The target is TusC from Gammaproteobacteria, a subunit of a sulfurtransferase complex, and the sequence used here may represent a single domain of the protein.

Target sequence: MKSVAFVFSHMPYGTSSGLEGLNAALAVGRLNKNLGIFFIGDGILQLYPDQHPEIILNRHYYSTFYVLKLYGIKKYYLCFDSLVERGLSVKEFHLLDVNIVDSKTIKKQLVSYDHVLTF

The site spans helices, strand and loops, and mixes nonpolar side chains with charges of both signs. The binder is a nanobody, numbered sequentially along its chain rather than by an antibody convention.

Starting nanobody: QVQLQESGGGLVQAGGSLRLSCAASGSTSRVLAMGWYRQAPGKEREQVAGILRNGSTNYADSVKGRFTISRDNDTVYLQMNSLKPEDTAVYYCAAALSVRWDRESEYDYWGQGTQVTVSS

Computed backbone of the complex, before any changes:
């Protein structure tokens, strides 16, 4: 099976790119386990804990990311440099139990994928 | 490849101080965390202290207030004060290319270890 990287680069609010990326990953991930999920730039906010639980639409969105784990997708990465640039702490990024790596490591890993899809 | 070289171990009396050093060399630009682990005979290896590239630190409860981890470029230090016989162990430097929110990352590179012996 070809390796596919799904790169999330936009915040979850104000655009549908995160939802589009998640739906694409779910569709491919049903049949292909060779996926990597990457959060860079503003995309790291996809995994930032929601402090406004009354926003119902975004709750379904968060829970759907965990379906990828149920599919057996194991590779989840979040950019350390993007986190530092935004003044955020490693301890706040507990969703999906992501592996936080530096930007050079992400670039090196993305080169190794057969297909890279950015959202 | 990252190579780690520990130094500064030795014999010290209880209540004394010791400073460990760990020099990292090789392809260090992707290292996000460095830390110290220790292992006493017959016991499991345990984390002592860790430091992230942005300066954030963490400590085992058993050493808080007595040990200080610090970093100067690719060299990491462990200042150990108020040493107790229970601190006797081989101390290992470790480096990681990835971290997790709870700091339970698998360390990718390990030093050979340096013996610390605290006599009563």

On the target, Phe80, Val90, Phe93, Ile100 and Val101 supply nonpolar surface, flanked by Asp81, Asp97, Asp102 and several lysines. The nanobody reaches them with all three of its binding loops, CDR1, CDR2 and CDR3. All structures and effects on binding described here are computed predictions, not measurements.

The first design puts threonine in place of the binder's Val99, in CDR3, and is predicted to diminish binding greatly. Valine rests against the target's Val90 and Ile100, and its backbone hydrogen-bonds to that of Ile100. With threonine the nanobody docks differently, and the residue instead meets the target's Leu83 and Val84 and hydrogen-bonds to the backbone of Leu88. The two side chains are similar in shape, so the likely difficulty is a hydroxyl group in a nonpolar setting.

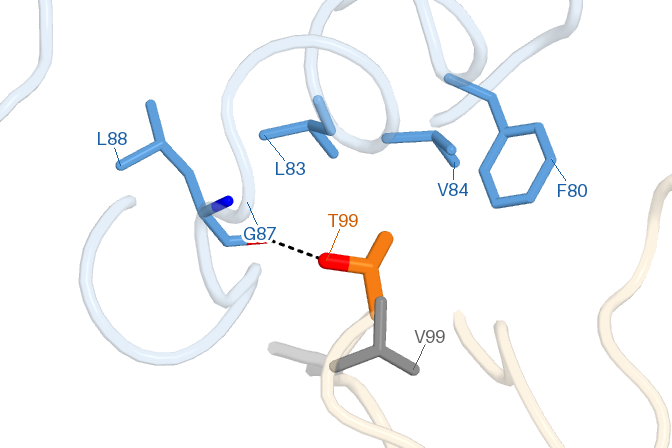
Threonine in place of Val99 near the target's Phe80, Leu83, Val84 and Leu88, with the old binder laid onto the new pose, the old side chain gray, the new one orange and target residues blue. Dashes in these pictures mark polar contacts in a single prediction; the text goes by what most predictions agree on, which may be fewer bonds.

Lysine in place of the binder's Asn54, in CDR2, is computed to be strongly unfavorable. Asparagine lies against the target's Phe80, whereas the lysine variant cannot be placed reliably on the target. A long, charged side chain may be hard to accommodate beside this ring.

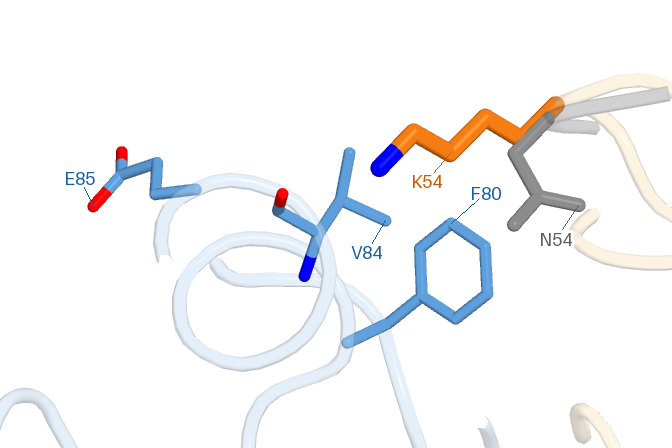
Lysine in place of Asn54, overlaid on the earlier pose, with the target's Phe80, Val84 and Glu85.

For methionine in place of the binder's Leu32, in CDR1, the predicted effect is sharply negative. Leucine fits against the target's Phe80, Val101 and Asp102, and with methionine no dependable binding mode emerges. Both residues are hydrophobic, which suggests that shape matters too, and that a flexible, unbranched chain fills this space poorly.

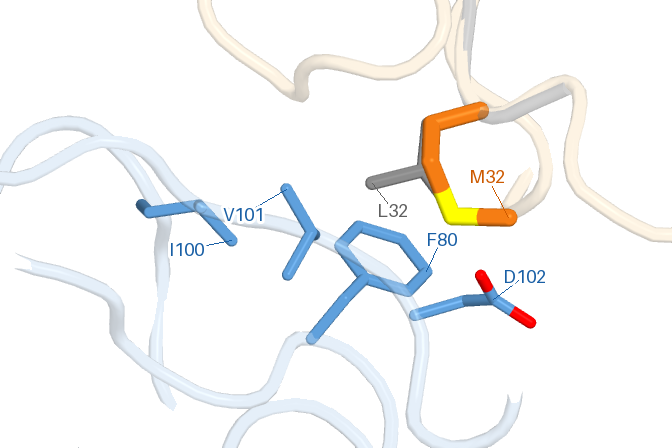
Methionine in place of Leu32, overlaid on the earlier pose, with the target's Phe80, Ile100, Val101 and Asp102.

Tryptophan in place of the binder's Arg100, in CDR3, is predicted to diminish binding severely. Arginine lies along the target's Asp97 and forms a salt bridge with it. Tryptophan offers bulk but no positive charge, and the modelled docking becomes uncertain, plausibly because that pairing is gone.

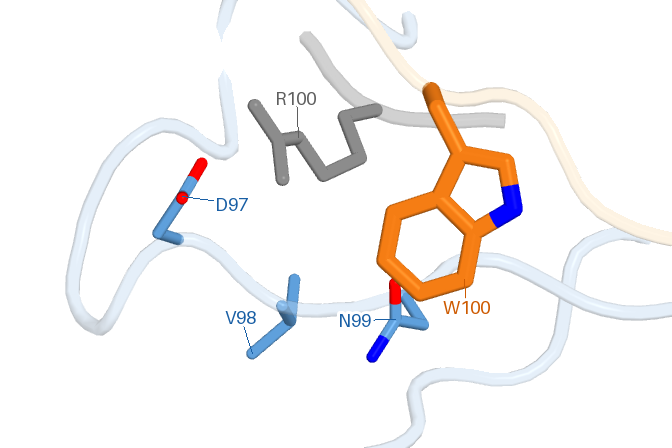
Tryptophan in place of Arg100, overlaid on the earlier pose, with the target's Asp97, Val98 and Asn99.

Arginine in place of the binder's Ser56, in CDR2, is computed to be highly unfavorable. Serine makes no consistent contact with the target, yet the variant has no convincing pose. No lost interaction accounts for this, although a large cation might crowd the interface or repel the target's Lys91.

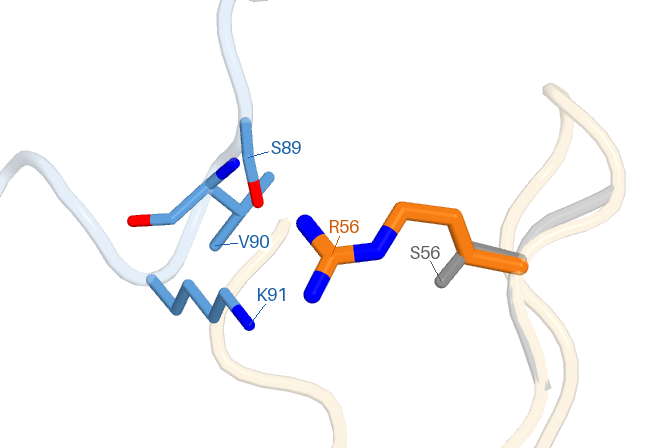
Arginine in place of Ser56, overlaid on the earlier pose, with the target's Ser89, Val90 and Lys91.

With histidine in place of the binder's Leu32, the predicted effect is strongly negative. No trustworthy arrangement replaces leucine's packing against the target's Phe80 and Val101. A flat, polar ring is probably a poor substitute for a branched hydrocarbon on this surface.

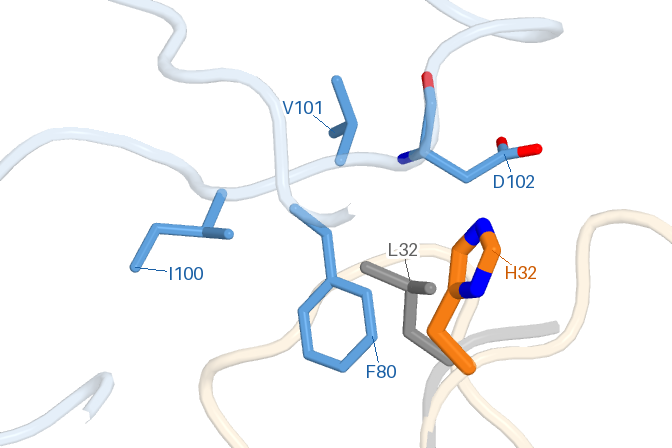
Histidine in place of Leu32, overlaid on the earlier pose, with the target's Phe80, Ile100, Val101 and Asp102.

The next design combines isoleucine in place of the binder's Leu32 with phenylalanine in place of its Leu97, in CDR3, and is predicted to boost binding. Isoleucine keeps the contacts with the target's Phe80 and Asp102 but not Val101. Phenylalanine, like the leucine before it, only grazes the target's Ile100 and Val101, and now also brushes Asp102. Elsewhere, the binder's Trp101 gains packing and a hydrogen bond with the target's Asp97. A subtle reseating of the loops may be responsible, but this comparison cannot divide the credit. Both mutations are kept, making this the best design so far.

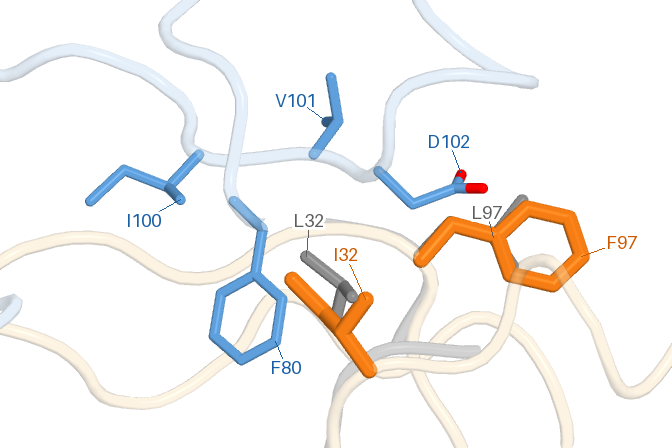
Isoleucine in place of Leu32 and phenylalanine in place of Leu97, with the target's Phe80, Ile100, Val101 and Asp102.

On that background, tyrosine in place of the binder's Arg53, in CDR2, is computed to be very unfavorable. Arginine both leans on the target's Phe80 and forms a salt bridge with Asp81. Tyrosine could in principle pack against a ring, but it cannot supply the charge, which may be why the variant finds no well-defined pose.

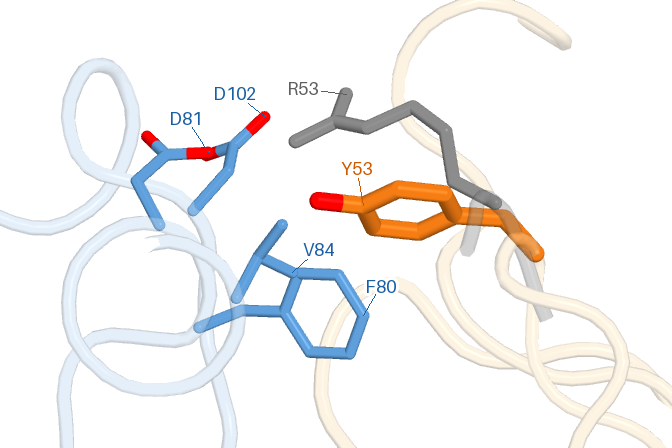
Tyrosine in place of Arg53, with the target's Phe80, Asp81, Val84 and Asp102.

Glycine in place of the binder's Asn54, together with proline in place of its Trp101 in CDR3, is predicted to diminish binding greatly. Asparagine at this stage contacts the target's Phe80 and Val84, while glycine scarcely reaches Phe80. Proline retains the target's Phe93 and picks up Val90, Val98 and Ile100, but gives up tryptophan's contacts with Lys91, His94 and Asp97. Both mutations remove side-chain surface and alter backbone flexibility, so either or both could be responsible.

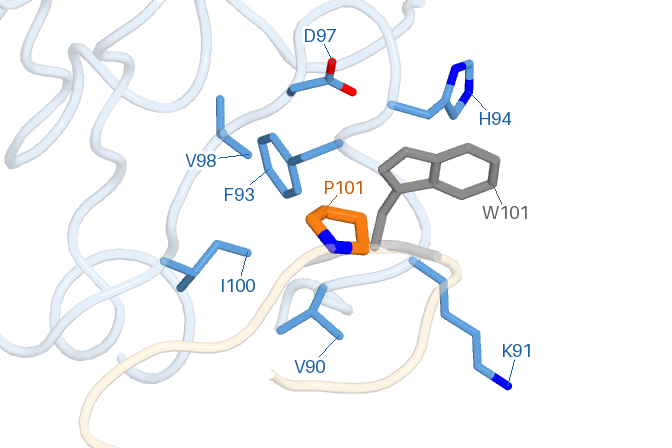
Proline in place of Trp101, with the target's Val90, Lys91, Phe93, His94, Asp97 and Ile100.

For threonine in place of the binder's Ile32, the predicted effect is steeply negative. Isoleucine sits against the target's Phe80 and Asp102, and the threonine variant yields no credible complex. Threonine branches at the same carbon but is shorter and polar, so it presumably offers the aromatic ring too little hydrocarbon.

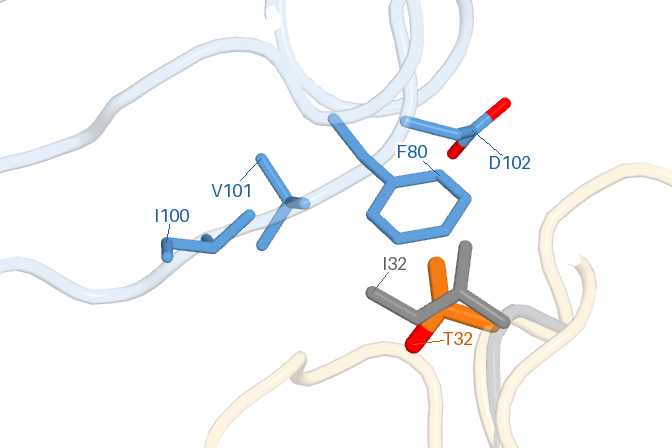
Threonine in place of Ile32, overlaid on the earlier pose, with the target's Phe80, Ile100, Val101 and Asp102.

Asparagine in place of the binder's Asp102, in CDR3, is computed to be favorable. The aspartate holds a negative charge close to the target's Asp97, whereas asparagine is neutral, similar in size and makes no persistent contact. The binder's Trp101 loses its hydrogen bond to that same Asp97, yet the design still improves, most likely through relief of charge repulsion. Asn102 joins the best design so far.

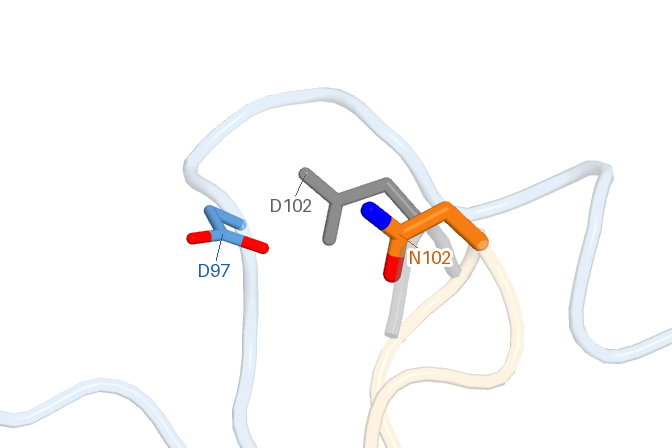
Asparagine in place of the binder's Asp102, with the target's Asp97.

Valine in place of the binder's Ile32 is predicted to diminish binding sharply. Valine still touches the target's Phe80 but no longer reaches its Asp102, and the binder's Leu52 also loses contact with Phe80. The side chain remains nonpolar and is just one carbon smaller, which points to a strict need for enough volume here.

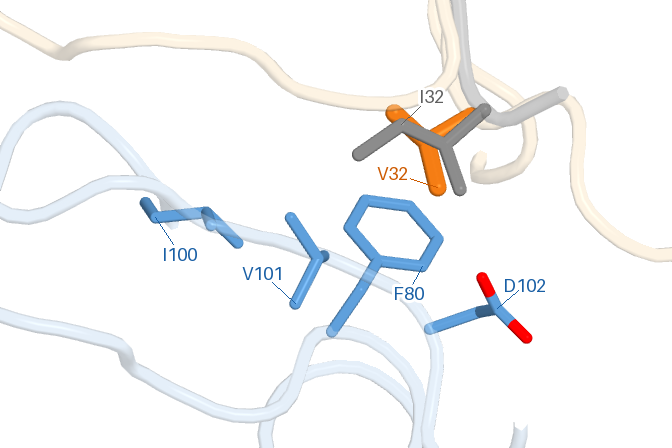
Valine in place of Ile32, with the target's Phe80, Ile100, Val101 and Asp102.

With leucine in place of the binder's Arg30, in CDR1, the predicted effect is positive. Arginine touches the target's Asp102 but brings a positive charge near Lys108. Leucine removes that charge and nestles against the target's Asp102 and Lys104, whose long side chain offers hydrocarbon surface. The binder's Ile32 now reaches the target's Val101, and its Arg53 gains a salt bridge to the target's Asp102, although its Leu52 leaves Phe80. Reduced repulsion and a closer fit probably both contribute, and Leu30 is carried into the best design so far.

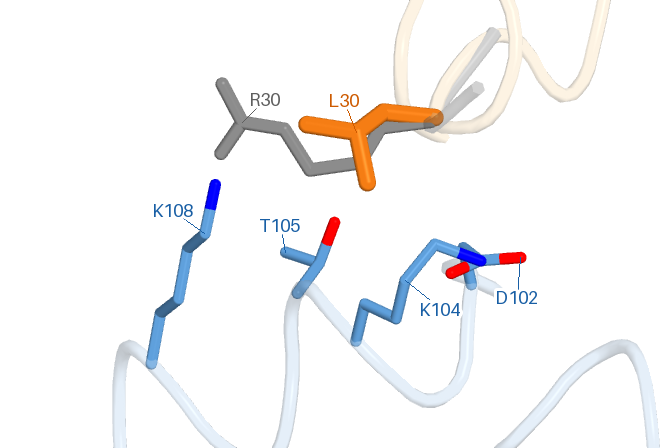
Leucine in place of Arg30, with the target's Asp102, Lys104, Thr105 and Lys108.

Tyrosine in place of the binder's Val99, combined with alanine in place of its Trp101, is computed to be unfavorable. Tyrosine preserves the backbone hydrogen bond and packing with the target's Ile100 and adds contact with Val90. Alanine keeps the target's Lys91 and His94 but loses Phe93 and Asp97. New contacts, from the binder's Arg100 to the target's Asn99 and from its Asn102 to His94, do not make up the difference. The missing indole ring is a plausible cause, but the two mutations are not separated here.

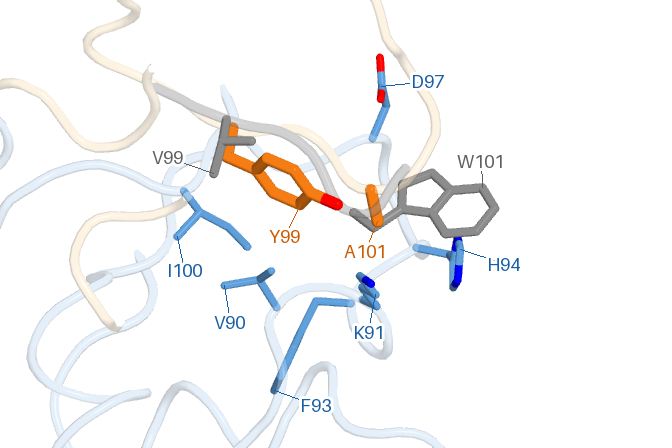
Tyrosine in place of Val99 and alanine in place of Trp101, with the target's Val90, Lys91, Phe93, His94, Asp97 and Ile100.

Leucine in place of the binder's Ile32, which restores the starting residue, is predicted to diminish binding. Both isomers contact the target's Phe80, Val101 and Asp102, so the contacts alone do not explain the difference. The comparison does isolate a preference for isoleucine in this background, perhaps because of where its chain branches, while leaving the contribution of the binder's Phe97 unknown.

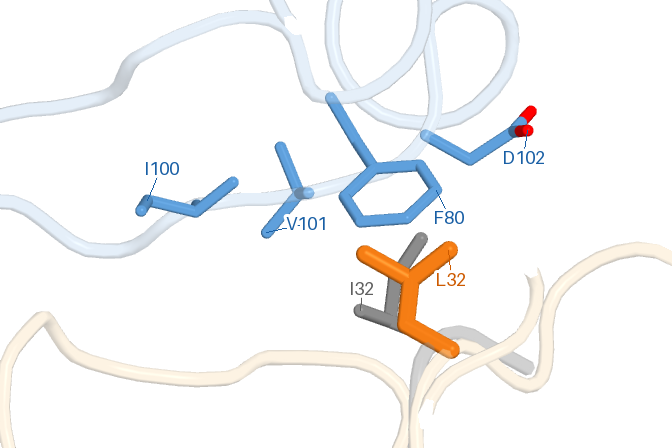
Leucine in place of Ile32, with the target's Phe80, Ile100, Val101 and Asp102.

For glutamine in place of the binder's Trp101, the predicted effect is strongly negative. Glutamine holds on to the target's Lys91 and His94 but loses Phe93 and Asp97, and the binder's Leu30 slips off the target's Asp102. The binder's Arg100 and Asn102 gain the same contacts as in the alanine design. A polar amide seems a poor replacement for a broad ring, though size alone cannot explain why the design with alanine and Tyr99 suffers less.

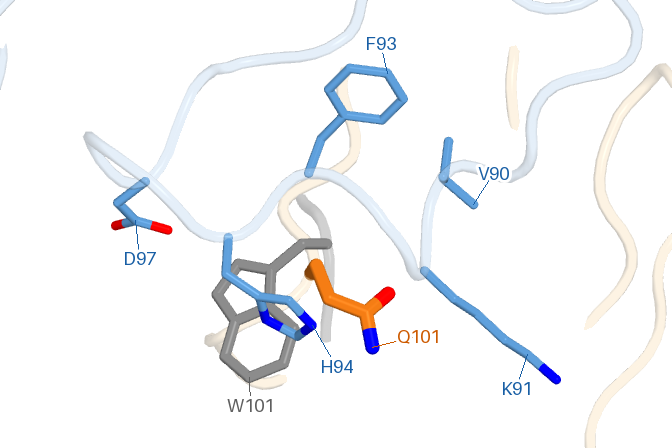
Glutamine in place of Trp101, with the target's Val90, Lys91, Phe93, His94 and Asp97.

Tyrosine in place of the binder's Trp101 is computed to be unfavorable. Its ring maintains packing with the target's Lys91, Phe93 and His94 but does not extend to Asp97, while the binder's Val99 gains contact with Val90. The loss is milder than with glutamine, suggesting that an aromatic ring does part of the job and that the larger indole covers this patch more fully.

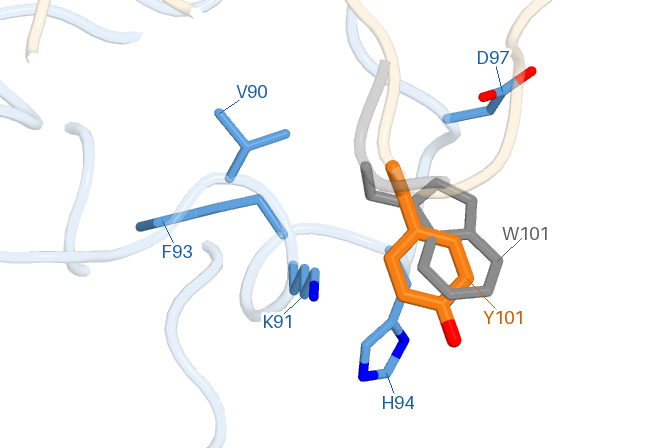
Tyrosine in place of Trp101, with the target's Val90, Lys91, Phe93, His94 and Asp97.

The best design overall carries leucine in place of Arg30, isoleucine in place of Leu32, phenylalanine in place of Leu97 and asparagine in place of Asp102. It is predicted to bind far better than the starting nanobody, and its interface is modelled with confidence.

Final nanobody: QVQLQESGGGLVQAGGSLRLSCAASGSTSLVIAMGWYRQAPGKEREQVAGILRNGSTNYADSVKGRFTISRDNDTVYLQMNSLKPEDTAVYYCAAAFSVRWNRESEYDYWGQGTQVTVSS

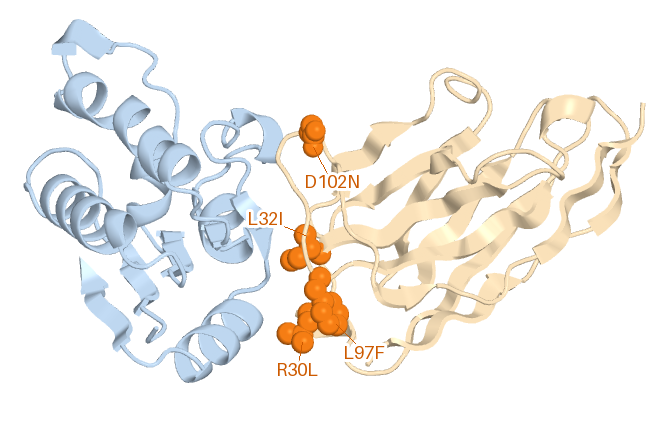
The whole final complex, with the target pale blue, the binder pale orange and side chains that differ from the start as orange spheres.

The predictions favor a binder that covers the target's nonpolar patches closely and pairs with its aspartates. Around the target's Phe80 and Val101, they favor isoleucine at binder position 32, with leucine second and shorter, unbranched or polar side chains far behind. Binder position 99 supplies a backbone hydrogen bond to the target's Ile100, and valine suits it much better than threonine. At binder position 101, tryptophan is preferred for spanning the target's Lys91, Phe93, His94 and Asp97. The binder's Phe97 is retained, but its own value is untested.

For charge, the predictions favor arginine at binder position 53, facing the target's Asp81 and Asp102, and at position 100, facing its Asp97. They disfavor aromatic replacements for either arginine, as well as lysine for the binder's Asn54 and arginine for its Ser56. Like charges across the interface also appear best avoided, with leucine preferred at binder position 30, near the target's Lys104 and Lys108, and neutral asparagine at binder position 102, near the target's Asp97.